Design review of a minibinder against the TonB C-terminal domain

The target is the C-terminal region of a TonB protein from Sphingomonas. The site under study spans neighbouring helices, a strand beside them and the adjoining loops.

Target sequence: MSSLAALLLIQATPLAPVPPPSAVALDLARMPPLPWRTPPRVPGDAAYFLAREVAAGRCPLLRPPVALEFAVLVQDGAVRAVKPLAIDCVTVEQYGAGIISTLARKNLRRTAAGWYRARLVVPAPR

Starting binder, 65 residues: DEDEEEEEEFSFAEIFEKVWNKLEDPIEKYREYTGDPSDYKEYVYDVLNDGWFEEMDKLLEEEEE

The predicted pose of the binder on its target:
């Protein structure tokens, strides 16, 4: 009648550089650039998407060109998180985060675990 | 001049809308969330990431017979 669950607590290992706390308080200048194998190109419909979001009133302060910036967590050679820098427009923030995670699929050079910065610029309409 | 493109670009806006609509009212869930706003954004990112991979895998299946 002994039921001891032996919980072996793994001691905290030394951690990578301090992760950013939130999209609002990102310190991207301290992060190395994400090491792309093939540099990303801005999607052809990005200017259209931004214009729609502005016209719908969801992004009232955005004016192209808009720099979208991200903190990207890499672990085991893969993207584990993408945190967009807040620009007061959740839809465009998440649209950009989705693009970053997609374009990074199997597209990073060998990378140490940690936080990296990435950037996309949505151009003015032609 | 000739333009040579490796592949045609996907319509990321259309993919975003499909994936975004899988989230049940993400704006309302964001307003209900009382924790750190970055935690909710990570939740939205996880759902978007899974949805992005699903839609991208469908588009890439055109390589099969």
């Amino acid at each position: 009648m002994s039921s001891l669950a032996a919980l072996l607590l793994i001691q905290a290992t030394p951690l990578a550089p301090v992760p950013p706390p939130s999209a609002v308080a990102l310190d991207l200048a301290r992060m190395p650039p994400l090491p792309w194998r093939t540099p990303p190109r801005v999607p052809g419909d990005a200017a259209y998407f931004l214009a729609r979001e502005v016209a719908a009133g969801r992004c009232p302060l955005l004016r192209p060109p808009v720099a979208l910036e991200f903190a990207v967590l890499v672990q085991d050679g893969a993207v584990r998180a993408v945190k967009p820098l807040a620009i007061d427009c959740v839809t465009v923030e998440q649209y950009g985060a989705g693009i970053i995670s997609t374009l990074a699929r199997k597209n990073l050079r060998r990378t140490a675990a940690g936080w990296y910065r990435a950037r996309l610029v949505v151009p003015a309409p032609r | 001049d000739e333009d040579e493109e490796e592949e045609e670009e996907f319509s990321f806006a259309e993919i975003f809308e499909k994936v975004w609509n899988k989230l049940e009212d993400p704006i309302e869930k964001y307003r209900e969330y009382t924790g750190d706003p970055s935690d909710y954004k990570e939740y939205v990112y996880d759902v978007l990431n899974d949805g992005w991979f699903e839609e991208m895998d469908k588009l890439l299946e055109e390589e099969e017979e």

Every structure and every effect on binding described here comes from computation, not from experiment. Each mutant is compared with the parent sequence, meaning the best design up to that point. The starting binder has no reliably modelled position on the target.

The first mutant is F16L, in the binder's first helix, where no contacts can yet be assigned to Phe16. With F16L in place, predicted binding is weaker than for the parent sequence. The mutant also lacks a dependable placement, so contacts cannot explain the loss.

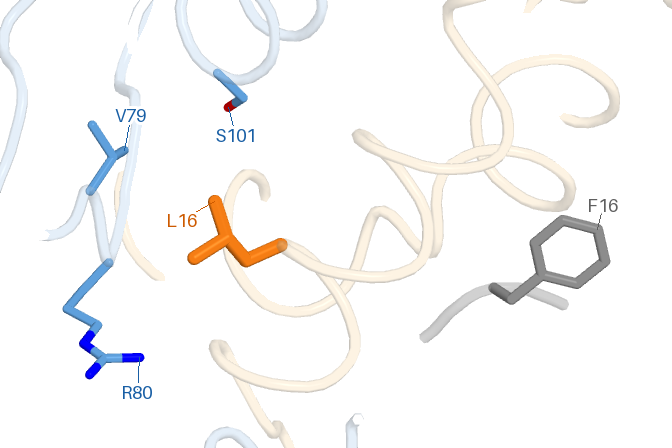
F16L overlaid near target Val79, Arg80 and Ser101, with the old side chain gray, the new one orange and target residues blue. Each close-up shows one of several predicted models, with close polar atoms joined by dashes; a bond that most other predictions lack is treated as absent in the text.

L48F changes the second helix, where Leu48 likewise has no assignable partners. This form of the binder is predicted to grip the target more tightly, and it becomes the parent sequence. The complex now takes a defined shape, with Phe48 against target Gln94. The broader aromatic ring may help seat the helix.

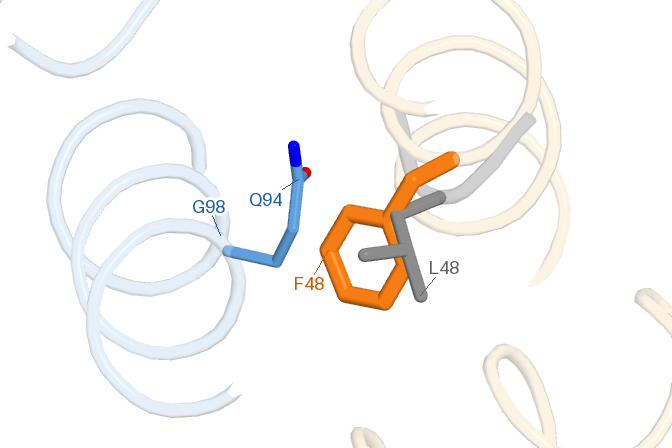
L48F overlaid near target Gln94 and Gly98.

F16K replaces a ring that now nestles among target Phe49, Thr91, Gln94 and Tyr95. In the model, the swap seems to hurt binding badly. The binder loses its defined placement, probably because a charged lysine suits this partly aromatic pocket poorly. The earlier leucine result suggests that hydrophobicity alone is not enough either.

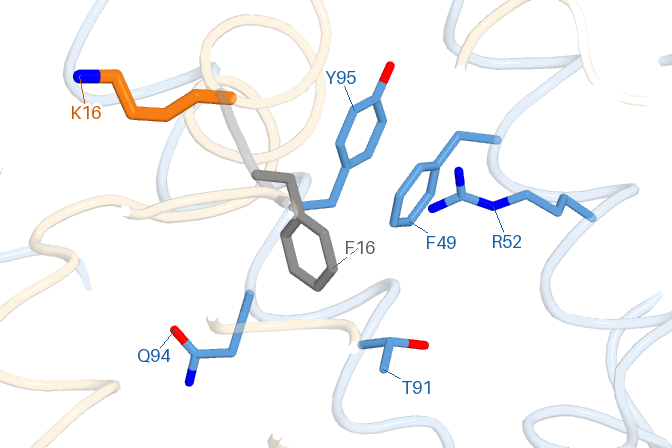
F16K overlaid near target Phe49, Thr91, Gln94 and Tyr95.

S38E/F53E alters the second helix. Ser38 has no lasting partner, while Phe53 lies across target Val79, Arg80, Ala81 and Ser101. The pair yields a tighter predicted binder and is carried forward. Glu53 hydrogen bonds to target Ser101 and forms a salt bridge with Arg105, and Glu38 brushes target Ser22. Binder Glu17 also reaches target Arg52, while binder Asn49 loses a hydrogen bond to the target's Val82 backbone. The polar pairing at position 53 is the likelier cause, though neither swap is tested alone.

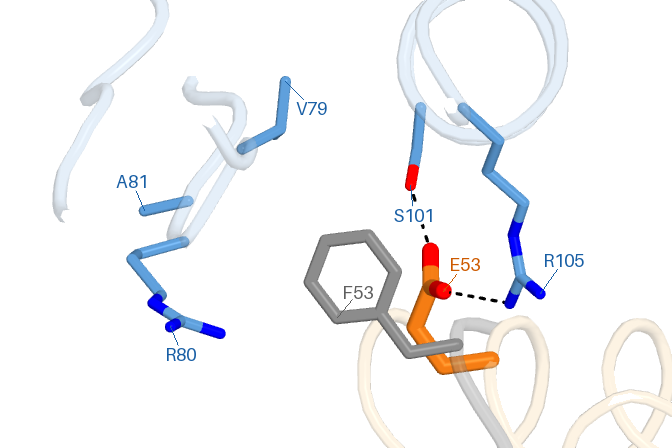
F53E with target Val79, Arg80, Ala81, Ser101 and Arg105.

E5N/E42N removes the charge from Glu5, in the binder's opening loop and free of the target, and from Glu42, which grazes target Pro21, Ser22 and Ala23. Against the parent sequence, this mutant ties on predicted affinity and is set aside. Asn42 rests on target Ser22 and Asn5 stays free, so neither charge appears important here.

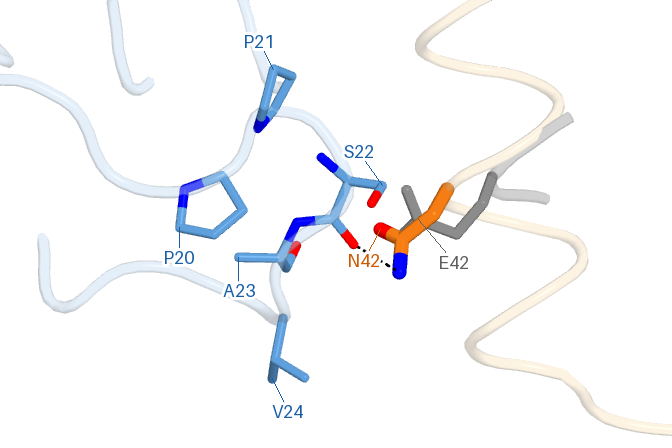
E42N with target Pro21, Ser22 and Ala23.

F12P/Y45N/M56I changes both helices. Phe12 touches target Pro43, Tyr95, Ile99 and Thr102, and its backbone hydrogen bonds to target Asp45. Tyr45 meets target Pro84 and Gln94, and Met56 meets Thr102. With these swaps, computed binding is far weaker, and the binder can no longer be placed reliably. Proline lacks both the aromatic ring and a backbone NH to donate, making it a plausible culprit, but the blame cannot be divided.

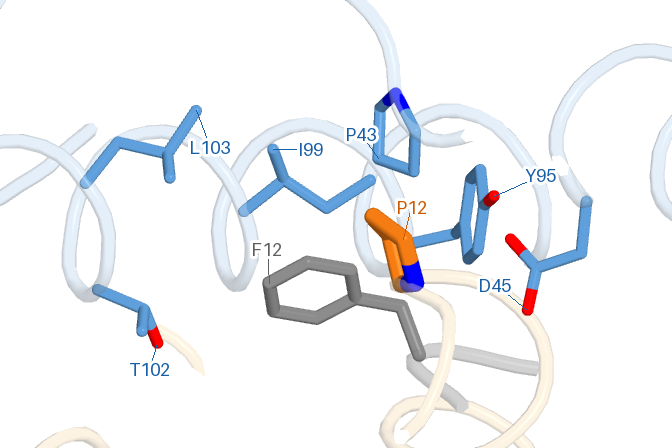
F12P overlaid near target Pro43, Asp45, Tyr95, Ile99 and Thr102.

E9M changes a loop residue with no persistent hold on the target. This form is predicted to grip about as tightly as the parent sequence, which stays. Met9 finds no partner either, and binder Glu17 slips off target Arg52 at no evident cost.

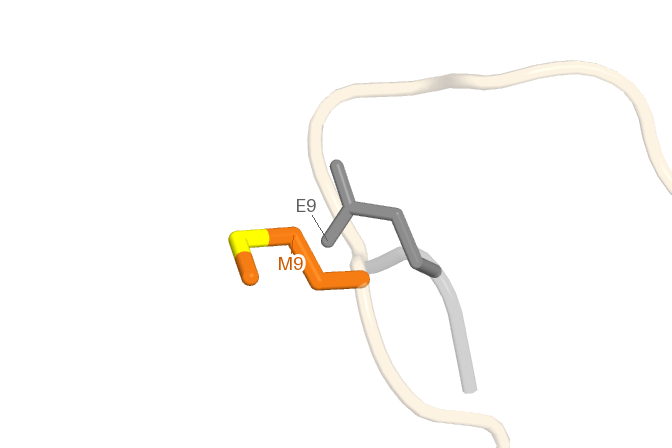
E9M, with no target residue close enough to draw.

E2G/M56K pairs a swap at the unengaged Glu2 with one at Met56, which leans on target Thr102. The combination seems to hurt modelled binding. Lys56 still reaches Thr102 but brings a positive charge close to target Arg105, and repulsion is a reasonable explanation, although Gly2 is not separately tested. Binder Leu60 leaves Arg105, Phe16 leaves Gln94 and Glu17 leaves Arg52. New contacts from binder Phe10 and Tyr45 apparently do not compensate.

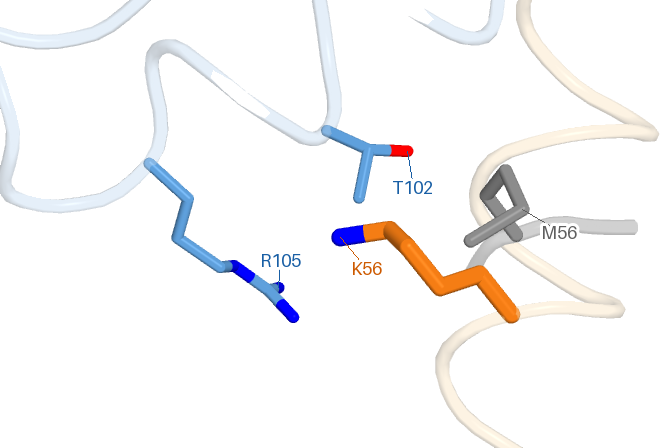
M56K with target Thr102 and Arg105.

Y45D replaces the tyrosine lying against target Pro84 and Gln94. It yields a tighter predicted binder and becomes the parent sequence. Binder Asp45 fits against target Lys83 and Pro84 and hydrogen bonds to Gln94. Binder Lys41 gains a hydrogen bond to the target's Pro84 backbone and a contact with Ala86, and Asn49 regains its bond to Val82, though Glu17 leaves Arg52. A short acidic side chain probably suits the nearby lysine and lets the helix settle along the strand.

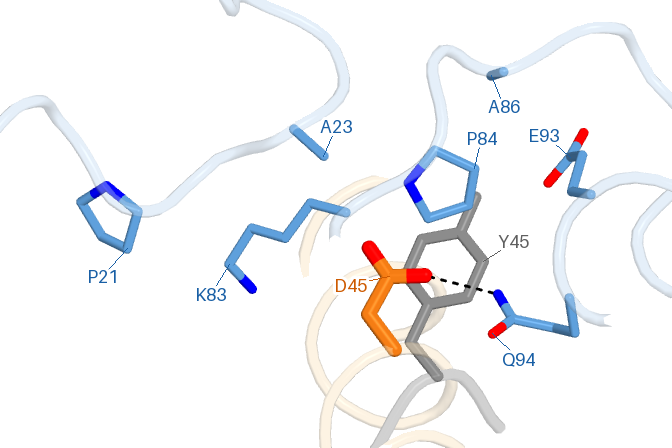
Y45D with target Lys83, Pro84, Ala86 and Gln94.

F12P/K41R changes Phe12, which sits on target Pro43, Ile99 and Thr102 and bonds through its backbone to Asp45, and Lys41, which holds target Pro84 and Ala86. The mutant loses heavily on predicted affinity, and the binder shifts. Pro12 only skims target Thr102 and Leu103, and binder residues 12 and 13 both lose their backbone bonds to target Asp45. Binder Phe16 slides from target Phe49 and Thr91 toward Gly98, Ile99 and Thr102, while Arg41 meets Val90 and forms a salt bridge with Glu93. Proline again looks suspect, though it is not isolated.

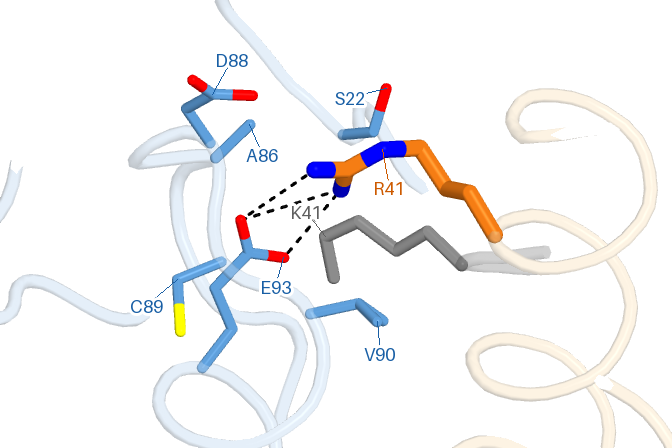
K41R overlaid near target Ala86, Val90 and Glu93.

S11G trims the loop residue just before the first helix, where Ser11 lightly touches target Asp45. With S11G, predicted binding is about the same, and the parent sequence is retained. Gly11 keeps the light touch and binder Glu17 rests on target Arg52, so the serine hydroxyl seems dispensable at this stage.

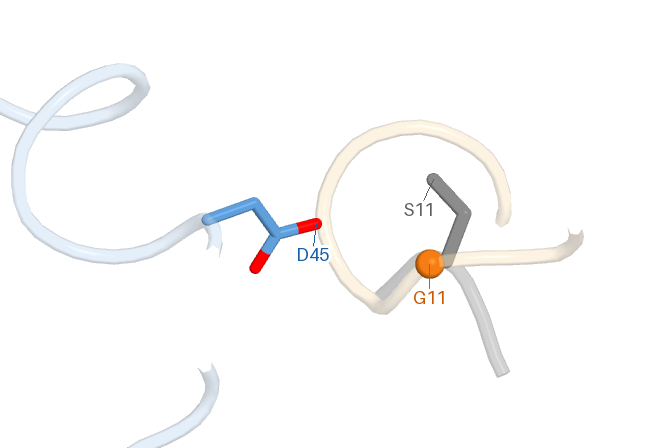
S11G with target Asp45.

E17Y/N49F replaces Glu17, here in a salt bridge with target Arg52, and Asn49, which touches target Val82 and bonds to its backbone. This form is predicted to grip more tightly and is carried forward. Tyr17 lies against target Phe49 and Arg52 and hydrogen bonds to target Glu53. Binder Phe49 covers target Val79, Arg80, Ala81, Val82 and Ser101, much of the patch that Phe53 once occupied. Burying more surface probably outweighs the lost polar links, but the credit belongs to the pair.

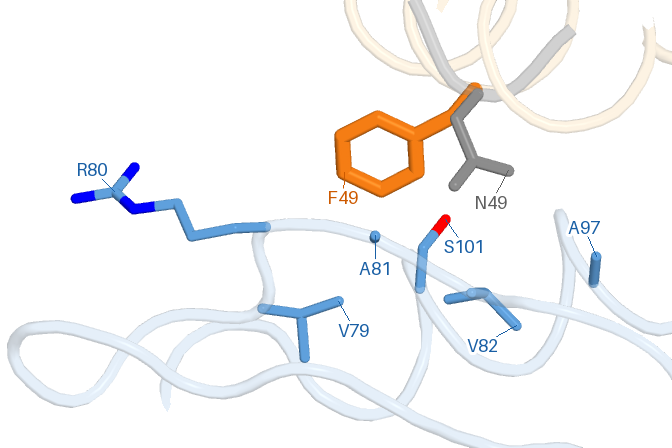
N49F with target Val79, Arg80, Ala81, Val82 and Ser101.

A13R/V44H enlarges Ala13, whose backbone bonds to target Asp45, and Val44, which touches target Gln94. Together they seem to hurt computed binding. Arg13 meets target Phe49 but loses the backbone bond, and binder Tyr17 comes away from target Arg52. His44 keeps the Gln94 contact and adds a hydrogen bond to it. Crowding at the start of the first helix may outweigh that gain, though either swap could be responsible.

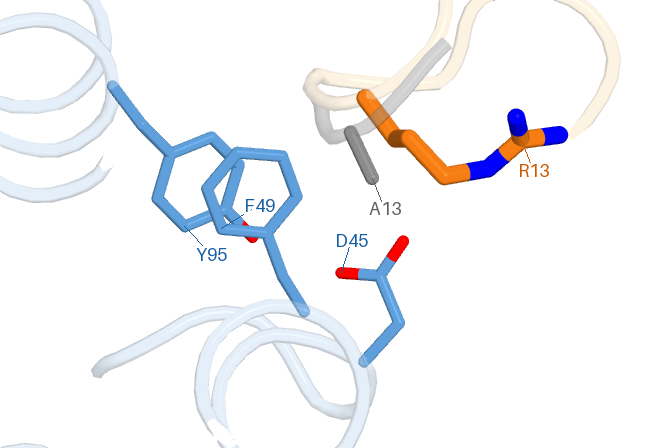
A13R with target Asp45, Phe49 and Tyr95.

E5I/E42D/E63L changes Glu42, now just reaching target Lys83, along with the unengaged Glu5 and Glu63. It yields a tighter predicted binder and becomes the parent sequence. Asp42 forms a salt bridge with target Lys83, and binder Tyr17 adds a contact with target Glu53. Ile5 and Leu63 remain free. The shorter acid may position its charge better, but its share of the gain is unknown.

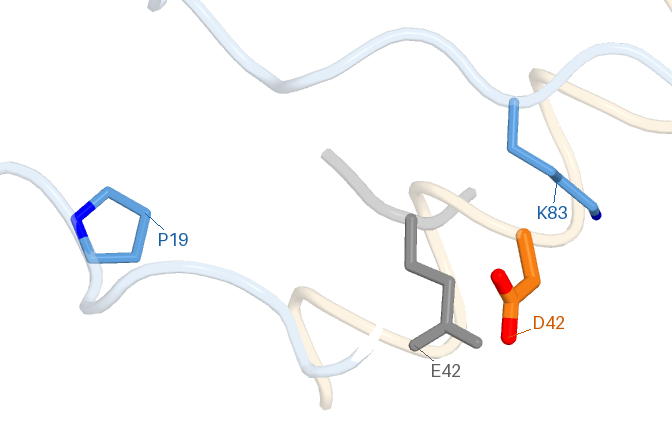
E42D with target Pro19 and Lys83.

E9M/Y30K/M56I changes Glu9 and Tyr30, neither steadily touching the target, and Met56, on target Thr102. This mutant loses by a wide margin on predicted affinity, and no trustworthy complex emerges. E9M was neutral earlier, which points toward the other swaps. Tyr30 may support the binder's own fold, and the beta-branched isoleucine may fit the second helix poorly. Without contacts, both ideas remain conjecture.

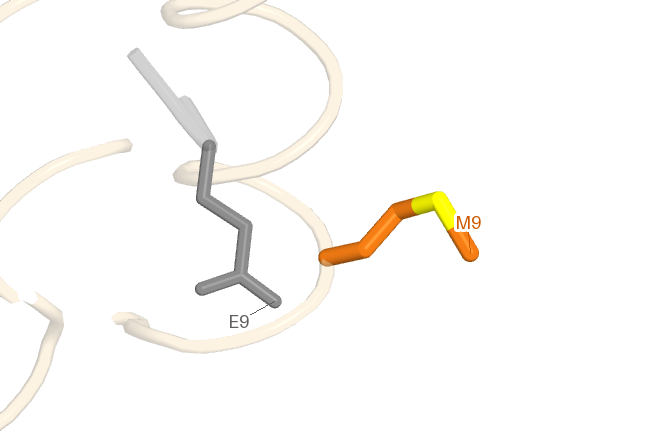
E9M in overlay, with no target residue close enough to draw.

F12A/P37K/E54K removes the Phe12 ring from target Pro43, Ile99 and Thr102 and places lysines at Pro37 and Glu54, which have no regular target partners. With these swaps, predicted binding is weaker. Ala12 keeps the backbone bond to target Asp45 and touches Pro43, Tyr95 and Ile99, while binder Phe10 takes over Thr102. Binder Ala13 loses target Phe49, and Tyr17 loses its close fit against target Glu53. Keeping the backbone bond may explain why this fares less badly than the proline mutants, although the unengaged lysines could also matter.

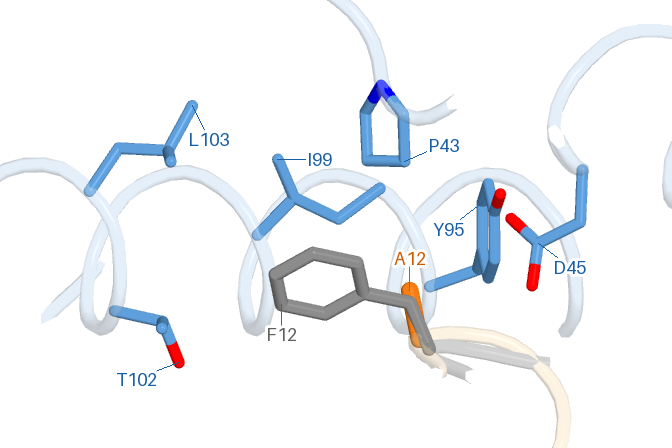
F12A with target Pro43, Asp45, Tyr95, Ile99 and Thr102.

D45L replaces the binder aspartate that touches target Lys83 and Pro84 and hydrogen bonds to Gln94. This form is predicted to grip far less tightly. Leu45 touches Pro84 and Gln94 but cannot make the hydrogen bond. Binder Lys41 releases target Pro84 and Ala86, and Asp46 loses its salt bridge with Lys83, with only a new backbone bond from binder Glu53 to target Arg105 in return. As with tyrosine, nonpolar contact here seems a poor substitute for the network around aspartate.

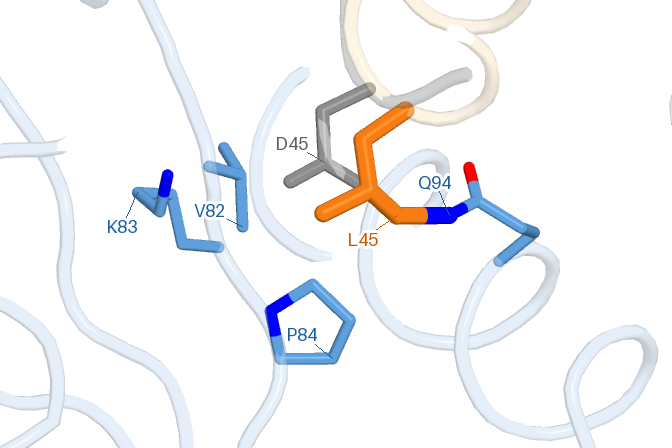
D45L with target Val82, Lys83, Pro84 and Gln94.

The best design carries E5I/E17Y/S38E/E42D/Y45D/L48F/N49F/F53E/E63L. It has a confidently modelled interface and is predicted to bind far better than the starting binder.

Final sequence: DEDEIEEEEFSFAEIFYKVWNKLEDPIEKYREYTGDPEDYKDYVDDVFFDGWEEEMDKLLEELEE

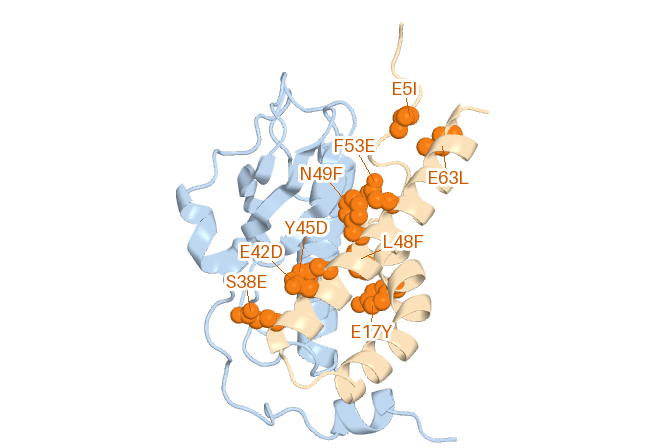
The final complex, with the target pale blue, the binder pale orange and side chains that differ from the start as orange spheres.

On the binder's first helix, the predictions favor aromatic side chains: Phe12 over target Pro43, Ile99 and Thr102, Phe16 among target Phe49, Thr91, Gln94 and Tyr95, and Tyr17 beside target Phe49, Arg52 and Glu53. Binder Trp20, never varied, covers target Val90 and Thr91. Target Asp45 takes hydrogen bonds from binder Ser11 and the backbone of residues 12 and 13, which argues for avoiding proline there and keeping position 13 small.

On the second helix, the predictions favor a nonpolar middle flanked by acids. Binder Phe48 meets target Gln94, binder Phe49 covers the strand from Val79 to Val82, and Met56 and the unvaried Trp52 hold target Thr102. At one end, binder Asp42, Asp45 and Asp46 gather around target Lys83, with Lys41 bonded to the Pro84 backbone. At the other, binder Glu53 and Asp57 pair with target Arg105. Single swaps give the firmest support to phenylalanine at binder positions 16 and 48 and aspartate at 45. The predictions disfavor leucine or lysine at 16, leucine at 45 and, less certainly, isoleucine at 56 or a positive charge near target Arg105.